Nanobody design against a Eubacteriales flagellar biosynthesis/type III secretory pathway chaperone

The nanobody covered a largely helical surface of this Eubacteriales chaperone, where hydrophobic patches lay among charged side chains beside a loop. Nothing was assayed: all structures and effects on binding were model predictions.

Target sequence: MNPELKLVIFEEKKLLQDLLELLEKQYEAVVNKELMTLEKLTETIENAGKNLAAIEIKRRSLVKEEKFSEIIASSEDDHVKEVYEEIKSLLHNLELQKNTNDTIIKQNLFFTNKMINVIKPSKSAGTYNSYGKTR

Starting nanobody: QVQLVESGGGLVQAGGSLRLSCAASGFNMILAMLAWFRRAPGKEREFVAYIYWAAGTTEYTDSVKGRFTISRDHAKNTVSLQMNSLRPEDTAVYYCAKDSPLDDGEYDYWGQGTRVTVSA

Predicted starting complex, target first:
Amino acid sequence: MNPELKLVIFEEKKLLQDLLELLEKQYEAVVNKELMTLEKLTETIENAGKNLAAIEIKRRSLVKEEKFSEIIASSEDDHVKEVYEEIKSLLHNLELQKNTNDTIIKQNLFFTNKMINVIKPSKSAGTYNSYGKTR
Amino acid sequence: QVQLVESGGGLVQAGGSLRLSCAASGFNMILAMLAWFRRAPGKEREFVAYIYWAAGTTEYTDSVKGRFTISRDHAKNTVSLQMNSLRPEDTAVYYCAKDSPLDDGEYDYWGQGTRVTVSA
Repeated sequence: MNPELKLVIFEEKKLLQDLLELLEKQYEAVVNKELMTLEKLTETIENAGKNLAAIEIKRRSLVKEEKFSEIIASSEDDHVKEVYEEIKSLLHNLELQKNTNDTIIKQNLFFTNKMINVIKPSKSAGTYNSYGKTR
Repeated sequence: QVQLVESGGGLVQAGGSLRLSCAASGFNMILAMLAWFRRAPGKEREFVAYIYWAAGTTEYTDSVKGRFTISRDHAKNTVSLQMNSLRPEDTAVYYCAKDSPLDDGEYDYWGQGTRVTVSA
């Protein structure tokens, strides 16, 4: 296996672990209504996503036309295979945590929109305020 | 459950424009790469463009560069394809697709497609 690809796999695992921790912190900040913390986490999560995209682009350049899963299956390095399984588990857990966070954010968005409407009521009761794009 | 729903297809004359939209749900958008493919009558499905959701990095097939623009809207969870200077050879069913997270270049979810017809 290409040594550079091994480094990319290990770095990808670390970045996924970091993102999962950020999503767990986001959940707690939403539940506890810690608005300053949520604001900082939003930026940090966006940067984590950009870093993950960069590592995936690098992995694609190293894998080229082969299947990544087949490269792993043919590897004689058991440590690389273990990390690959951990990456799959992290991706699953990230999906679960993101879905949980989306649900709790949606619930708290109703509260936030209620406060905004008290301060800046709609210009037209039937027209759209129905908005902003607060949805 | 992953869902990808395309819209915005239709009939347009050559030189015209259309904007396709793909509404995405049921997966972690932070890690997603989303793509547009098209299938012309009697031909195989071909890559048109992709976008990485988080980074905004894009790529296009050569035949659409300068005419098509792929973009994303974080608030609506949508990916769009703005198609300008349309040609009859752009006539196809256009599909939104989501990448496989670990098998690069493979797509594990596909929409049902939206039809674009460009008349001469």

Numbering ran sequentially along each chain, without an antibody scheme. In the starting model, the binder's CDR1 loop lay against target Leu16, Leu19, Leu52 and Lys98, and CDR2 against target Gly49, Ala53 and Ile57. CDR3 reached from target Arg59 and Lys67 across to Tyr84 and Leu91.

Round 1. Entry for p.Ala55Ile/p.Asp104Pro; relative to the starting design, predicted binding deteriorated sharply. Binder Ala55 in CDR2 had grazed target Lys50 and Ala53, while Asp104 in CDR3 had formed a salt bridge with target Arg59 and rested on Arg60. Proline could not keep that bridge, but the variant had no reliable pose from which to apportion blame. The pair was dropped.

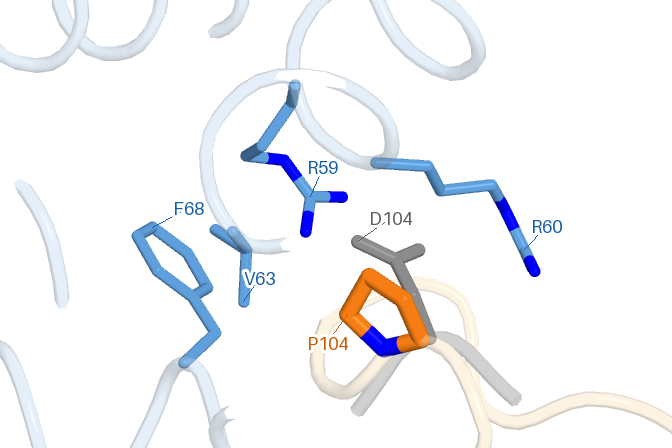
Binder p.Asp104Pro near target Arg59 and Arg60, with the old side chain gray, the new one orange and target residues blue. Here and below, any dashes link polar atoms that lie close in one sampled model; only those that persist from model to model count as bonds in the text.

Round 2. Model output for p.Met33Thr/p.Glu106Trp: impaired binding to the target. Binder Met33 in CDR1 had only brushed target Arg60, whereas Glu106 in CDR3 had paired with target Lys67. Losing that salt bridge plausibly contributed, although the variant could not be placed with confidence. The starting design stayed.

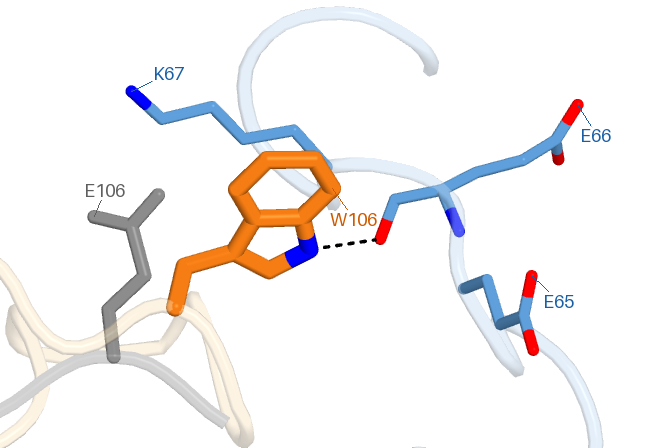
Binder p.Glu106Trp beside target Glu65, Glu66 and Lys67.

Round 3. For p.Met33Glu/p.Asp104Pro, the model expected binding to fall. The binder gave up its salt bridge to target Arg59 and introduced an acid near target Glu56. Repulsion between the acids was a possible cause, but the pose was uncertain. Neither mutation was kept.

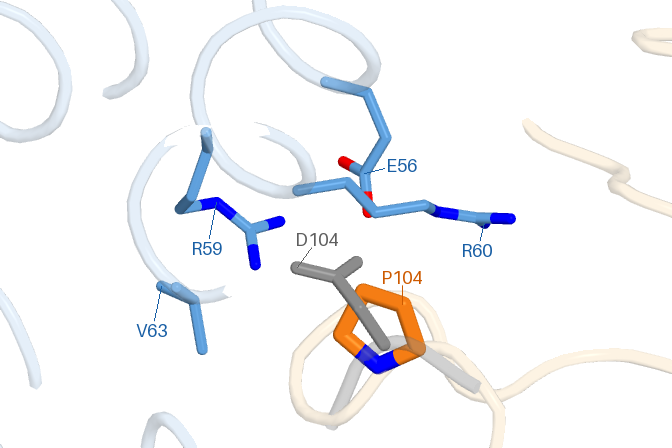
Binder p.Asp104Pro with target Glu56, Arg59 and Arg60.

Round 4. On this prediction, p.Met33Gln/p.Asp104Pro would make binding stronger. Binder Gln33 hydrogen-bonded to target Glu56, and Pro104 rested on target Arg60 without the old salt bridge. The pose shifted: binder Asp99 no longer crowded the like charge of target Glu56, and binder Leu31 exchanged target Leu16 and Leu52 for Leu94. Only position 33 differed from round 3, suggesting that a neutral hydrogen-bond donor suited this spot better than an acid. This variant became the running best.

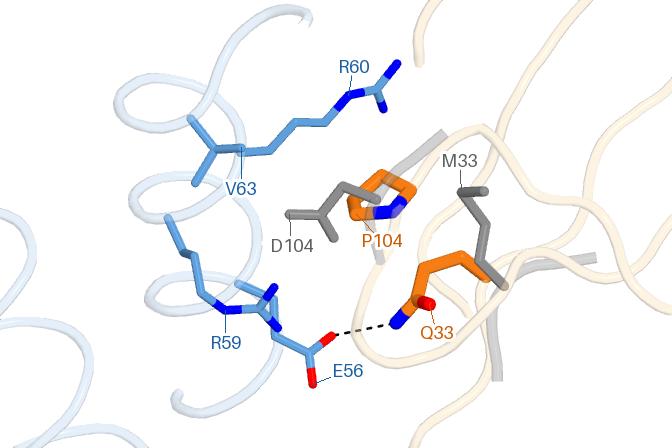
Binder p.Met33Gln/p.Asp104Pro with target Glu56, Arg59 and Arg60.

Round 5. Scored the p.Ile30Met/p.Tyr52Val variant; predicted verdict strongly detrimental. Binder Ile30 in CDR1 had lightly touched target Leu19, Ile45 and Gly49, and Tyr52 in CDR2 had covered target Ala53 and Ile57. Valine may have been too short to replace the ring, though no dependable pose emerged to show this. Both mutations were discarded.

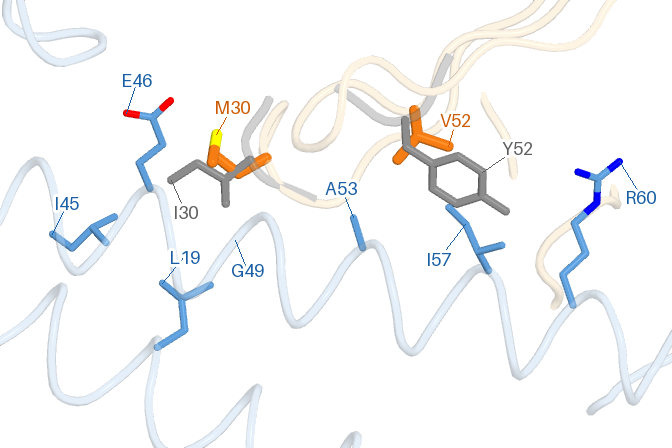
Binder p.Ile30Met/p.Tyr52Val with target Leu19, Ile45, Ala53 and Ile57.

Round 6. Engineered into the running best, the p.Asp103Trp mutation greatly loosened predicted binding. Binder Asp103 in CDR3 had lain against target Lys67 and hydrogen-bonded to the backbone of Phe68 and Ser69 and to the Ser69 side chain. A compact carboxylate can accept such bonds, and a bulky indole cannot replace it in that role. That probably mattered, although the new pose was unresolved. Asp103 stayed.

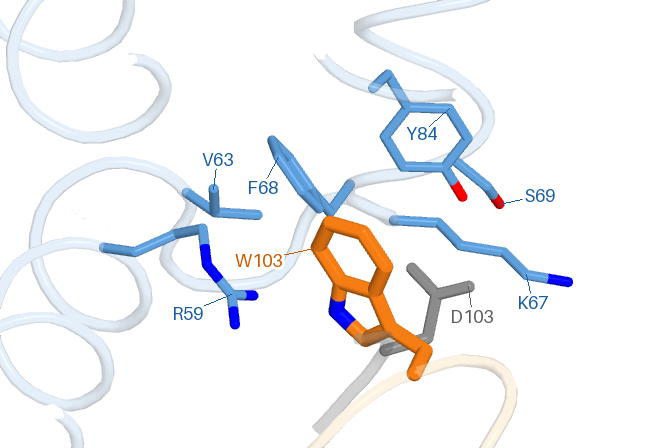
Binder p.Asp103Trp, laid onto the earlier pose, with target Lys67, Phe68 and Ser69.

Round 7. Entry for p.Ala54Glu; relative to the running best, modelled binding deteriorated severely. Binder Ala54 in CDR2 had sat against target Gly49, where the absence of a side chain allowed a close approach to the helix. Glutamate may have been too large, or repelled by nearby target Glu46; no trustworthy pose distinguished these explanations. Alanine was retained.

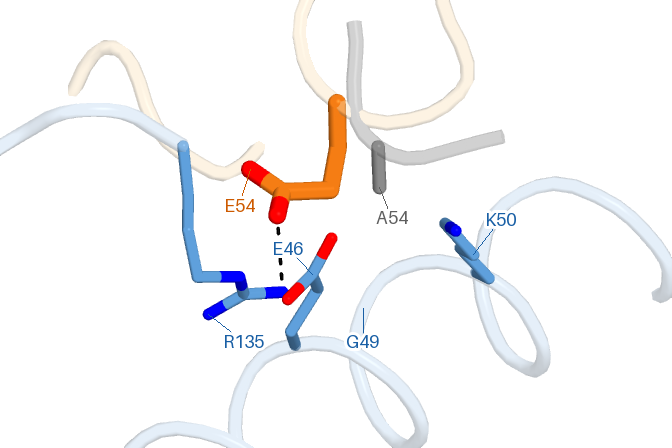
Binder p.Ala54Glu near target Glu46, Gly49 and Lys50.

Round 8. Model output for p.Gln33Glu/p.Tyr52Arg: greatly impaired binding. Binder position 33 lost the amide that had bonded to target Glu56, and position 52 lost the ring that had covered target Ala53 and Ile57. Acid facing acid again offered a possible reason, but the complex was too uncertain to interpret further. The running best stood.

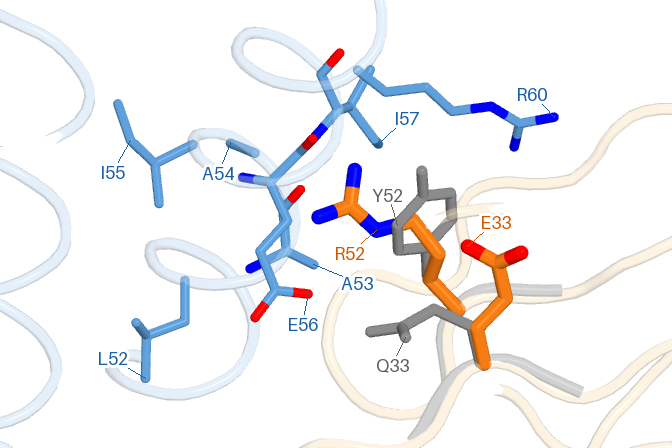
Binder p.Gln33Glu/p.Tyr52Arg, laid onto the earlier pose, with target Ala53, Glu56, Ile57 and Arg60.

Round 9. For p.Ala55Ile/p.Ser100Asp, the model expected binding to rise substantially. Binder Ile55 nestled against target Lys50 and Ala53, which alanine had scarcely reached. Binder Asp100 in CDR3 merely skimmed target Glu56, where serine had made no lasting contact. Elsewhere, binder Asn28 gained a bond to the backbone of target Leu94 and binder Ile30 settled on target Leu19 and Gly49, while the bond from binder Gln33 lapsed. Better packing seemed a likely explanation, but neither mutation was isolated, and Ile55 had fared poorly in other company in round 1. Both were carried forward.

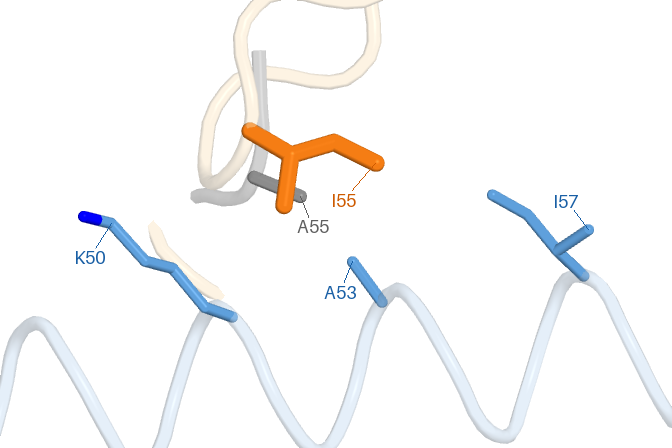
Binder p.Ala55Ile with target Lys50, Ala53 and Ile57.

Round 10. On this prediction, p.Ile30Gly/p.Ile55Val would make binding much weaker. Glycine removed the binder side chain that had met target Leu19 and Gly49, and valine shortened the one against target Lys50 and Ala53. Lost hydrophobic contact or a floppier CDR1 could have been responsible, but no firm pose was found. Both isoleucines stayed.

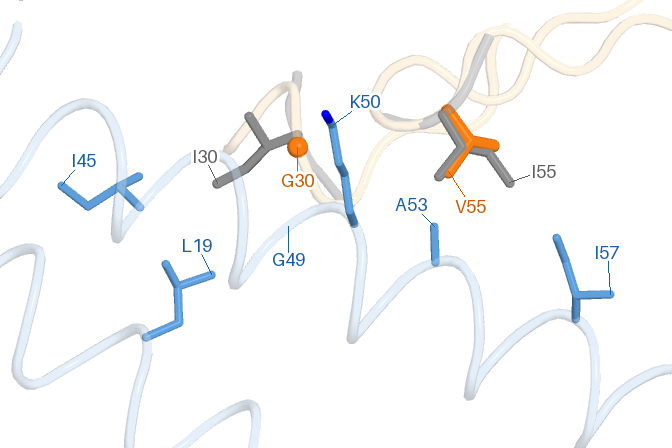
Binder p.Ile30Gly/p.Ile55Val with target Leu19, Gly49, Lys50 and Ala53.

Round 11. Scored the p.Asn28Lys/p.Tyr52Asp variant; computed verdict highly detrimental. Binder Asn28 in CDR1 had hydrogen-bonded to target Glu95 and the Leu94 backbone, alongside Lys98. Binder Tyr52 had leaned on target Ile57 and bonded to Arg60. A positive charge beside target Lys98 and the missing ring were both suspects, with no reliable pose to decide between them. The pair was rejected.

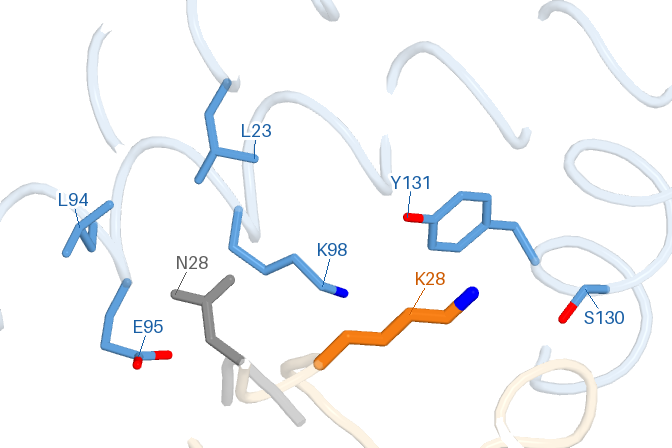
Binder p.Asn28Lys, laid onto the earlier pose, with target Leu94, Glu95 and Lys98.

Round 12. Engineered into the running best, the p.Asn28Trp mutation tightened predicted binding. Binder Trp28 gave up asparagine's side-chain hydrogen bonds but reached target Leu19, Leu23 and Ile45, keeping contact with Lys98 and its backbone bond to Glu95. Binder Ile30 and Leu31 withdrew from target Leu19, and binder Gln33 regained its bond to target Glu56. Covering the hydrophobic patch with a broad ring apparently outweighed the losses. Trp28 joined the running best.

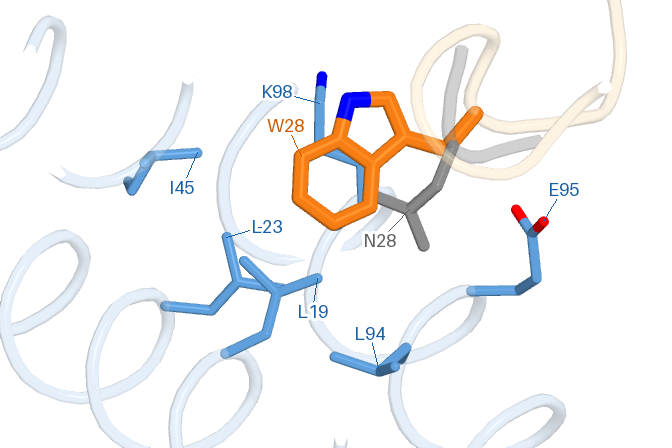
Binder p.Asn28Trp with target Leu19, Leu23, Ile45 and Lys98.

Round 13. Entry for p.Tyr52Glu/p.Ile55Val; relative to the running best, predicted binding deteriorated markedly. Binder Glu52 replaced tyrosine's hydrogen bond to target Arg60 with a salt bridge but left Ile57, and binder Val55 met target Ile57 instead of Ala53. CDR1 also lost contacts with target Leu94 and Glu95. The new charge pair seemingly could not repay the disturbed packing, and the variant was dropped.

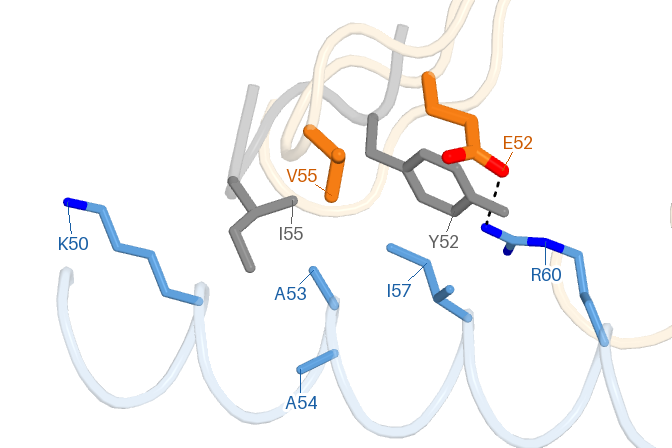
Binder p.Tyr52Glu/p.Ile55Val with target Ala53, Ile57 and Arg60.

Round 14. Model output for p.Tyr50Pro/p.Asp103Pro: severely impaired binding. Binder position 50 in CDR2 remained only marginally in touch with target Arg60. Binder Pro103 lost the hydrogen bonds to target Phe68 and Ser69, and its neighbour Leu102 lost its backbone bond to target Arg59. These losses probably contributed, though either proline might also have strained the binder's backbone. Neither was kept.

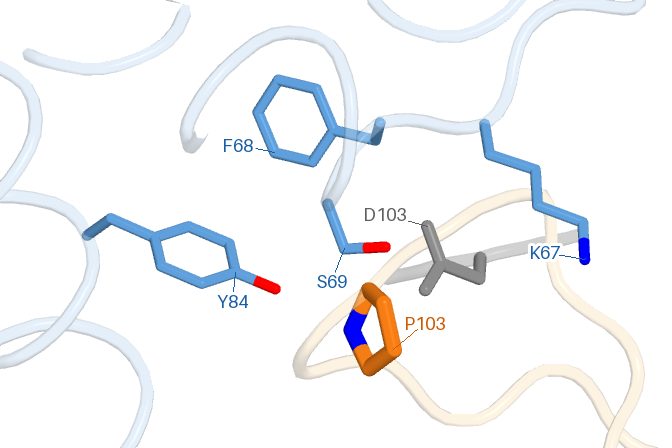
Binder p.Asp103Pro with target Lys67, Phe68, Ser69 and Tyr84.

Round 15. For p.Thr57Arg/p.Asp103Tyr, the model expected binding roughly to hold. In a shifted pose, binder Arg57 in CDR2 lay along target Ile57, which threonine had hardly reached. Binder Tyr103 traded hydrogen bonds for packing against target Phe68, Ser69 and Tyr84. CDR2 gained further contacts while CDR1 lost some. New packing may have offset the lost bonds, so an aromatic residue at 103 was tolerable in this combination. The running best was unchanged.

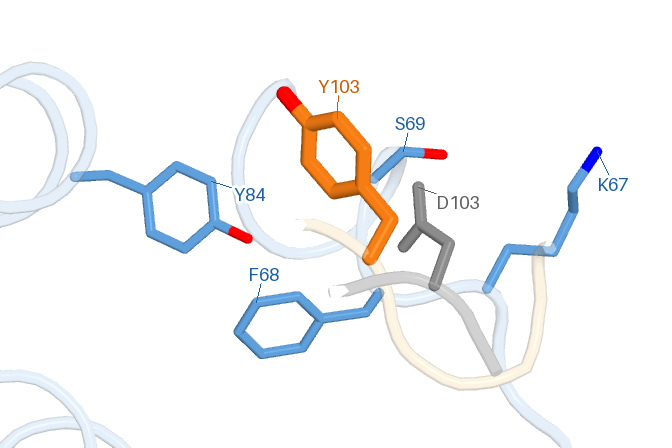
Binder p.Asp103Tyr with target Phe68, Ser69 and Tyr84.

Round 16. On this prediction, p.Phe27Leu/p.Pro104Ile would make binding far weaker. Binder Phe27 in CDR1 had just grazed target Glu95, and binder Pro104 had rested on target Arg60. These modest contacts did not explain so large a drop. Altered loop shapes were possible, but the pose was undetermined. Both mutations were set aside.

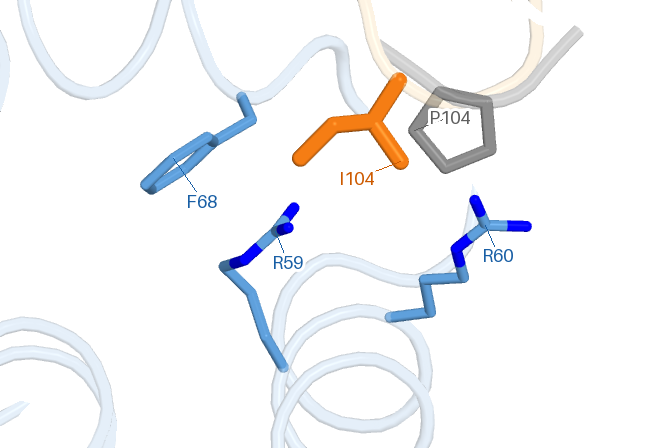
Binder p.Pro104Ile, laid onto the earlier pose, with target Arg59, Arg60 and Phe68.

Round 17. Scored the p.Trp28Ile/p.Tyr52Arg variant; predicted verdict detrimental. Binder Ile28 touched target Leu94 and Lys98 but no longer reached Leu19, Leu23 or Ile45, although binder Ile30 and Leu31 returned to target Leu19. Binder Arg52 kept contact with target Ile57 and formed a salt bridge with Glu56, yet sat close to the positive Arg60. Reduced coverage and repulsion could each have contributed. The variant was not adopted.

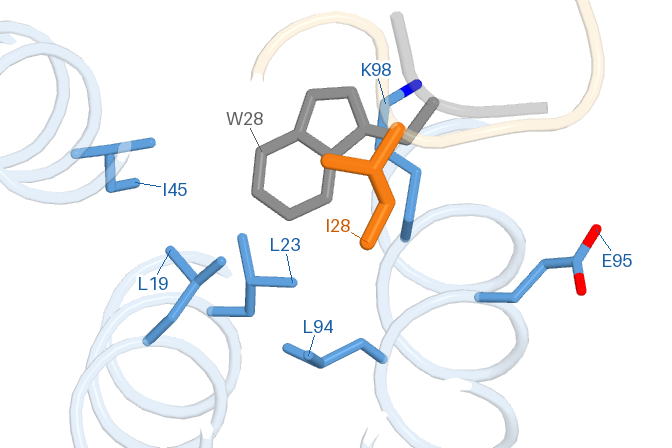
Binder p.Trp28Ile with target Leu19, Leu23, Ile45, Leu94 and Lys98.

Round 18. Engineered into the running best, the p.Gln33Tyr mutation sharply loosened modelled binding. Binder Tyr33 bonded to and lay against target Arg60, abandoning Glu56. Binder Trp28 lost target Ile45 and its backbone bond to Glu95, and binder Leu31 left target Leu94. The larger ring appeared to have unseated the rest of CDR1, and Gln33 stayed.

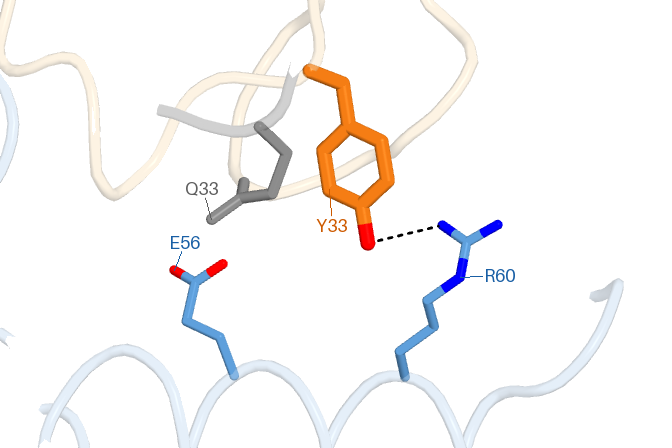
Binder p.Gln33Tyr with target Glu56 and Arg60.

The overall best was the round 12 design, p.Asn28Trp/p.Met33Gln/p.Ala55Ile/p.Ser100Asp/p.Asp104Pro. It was predicted to bind far better than the start, with a confidently modelled interface.

Final nanobody: QVQLVESGGGLVQAGGSLRLSCAASGFWMILAQLAWFRRAPGKEREFVAYIYWAIGTTEYTDSVKGRFTISRDHAKNTVSLQMNSLRPEDTAVYYCAKDDPLDPGEYDYWGQGTRVTVSA

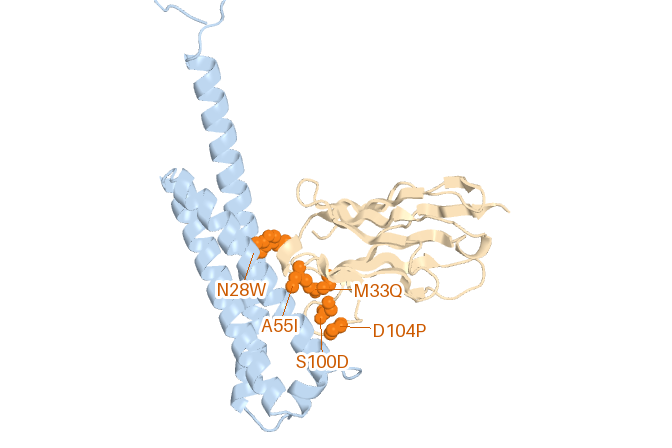
The whole final complex, with the target pale blue, the binder pale orange and side chains that differ from the start as orange spheres.

In the binder's CDR1, the predictions favored a broad hydrophobic ring at 28 over target Leu19, Leu23 and Ile45, supported by aliphatic side chains at 30 and 31, and a neutral amide at 33 facing target Glu56. In CDR2, they favored a small residue at 54 against target Gly49. Tyrosine at 52, spanning target Ile57 and Arg60, and isoleucine at 55, on target Ala53, were also preferred, though on evidence from paired mutations.

In CDR3, binder Pro101 and Leu102 were never varied, but both made backbone bonds to target Arg59, and the leucine sat among target Phe68, Tyr84, Ile87, Lys88 and Leu91. The favored design placed acids at binder 103, for target Phe68 and Ser69, and at binder 106, for target Lys67; binder Tyr103 was comparable when accompanied by Arg57. Binder Asp100 and Pro104 were retained without an isolated benefit.

The predictions argued against glutamate at binder 33 or 54, tyrosine at 33, tryptophan at 103, the paired prolines at 50 and 103, and trimming 30 and 55 together. Variants that gained a salt bridge at 52 while giving up established packing were also expected to bind more weakly.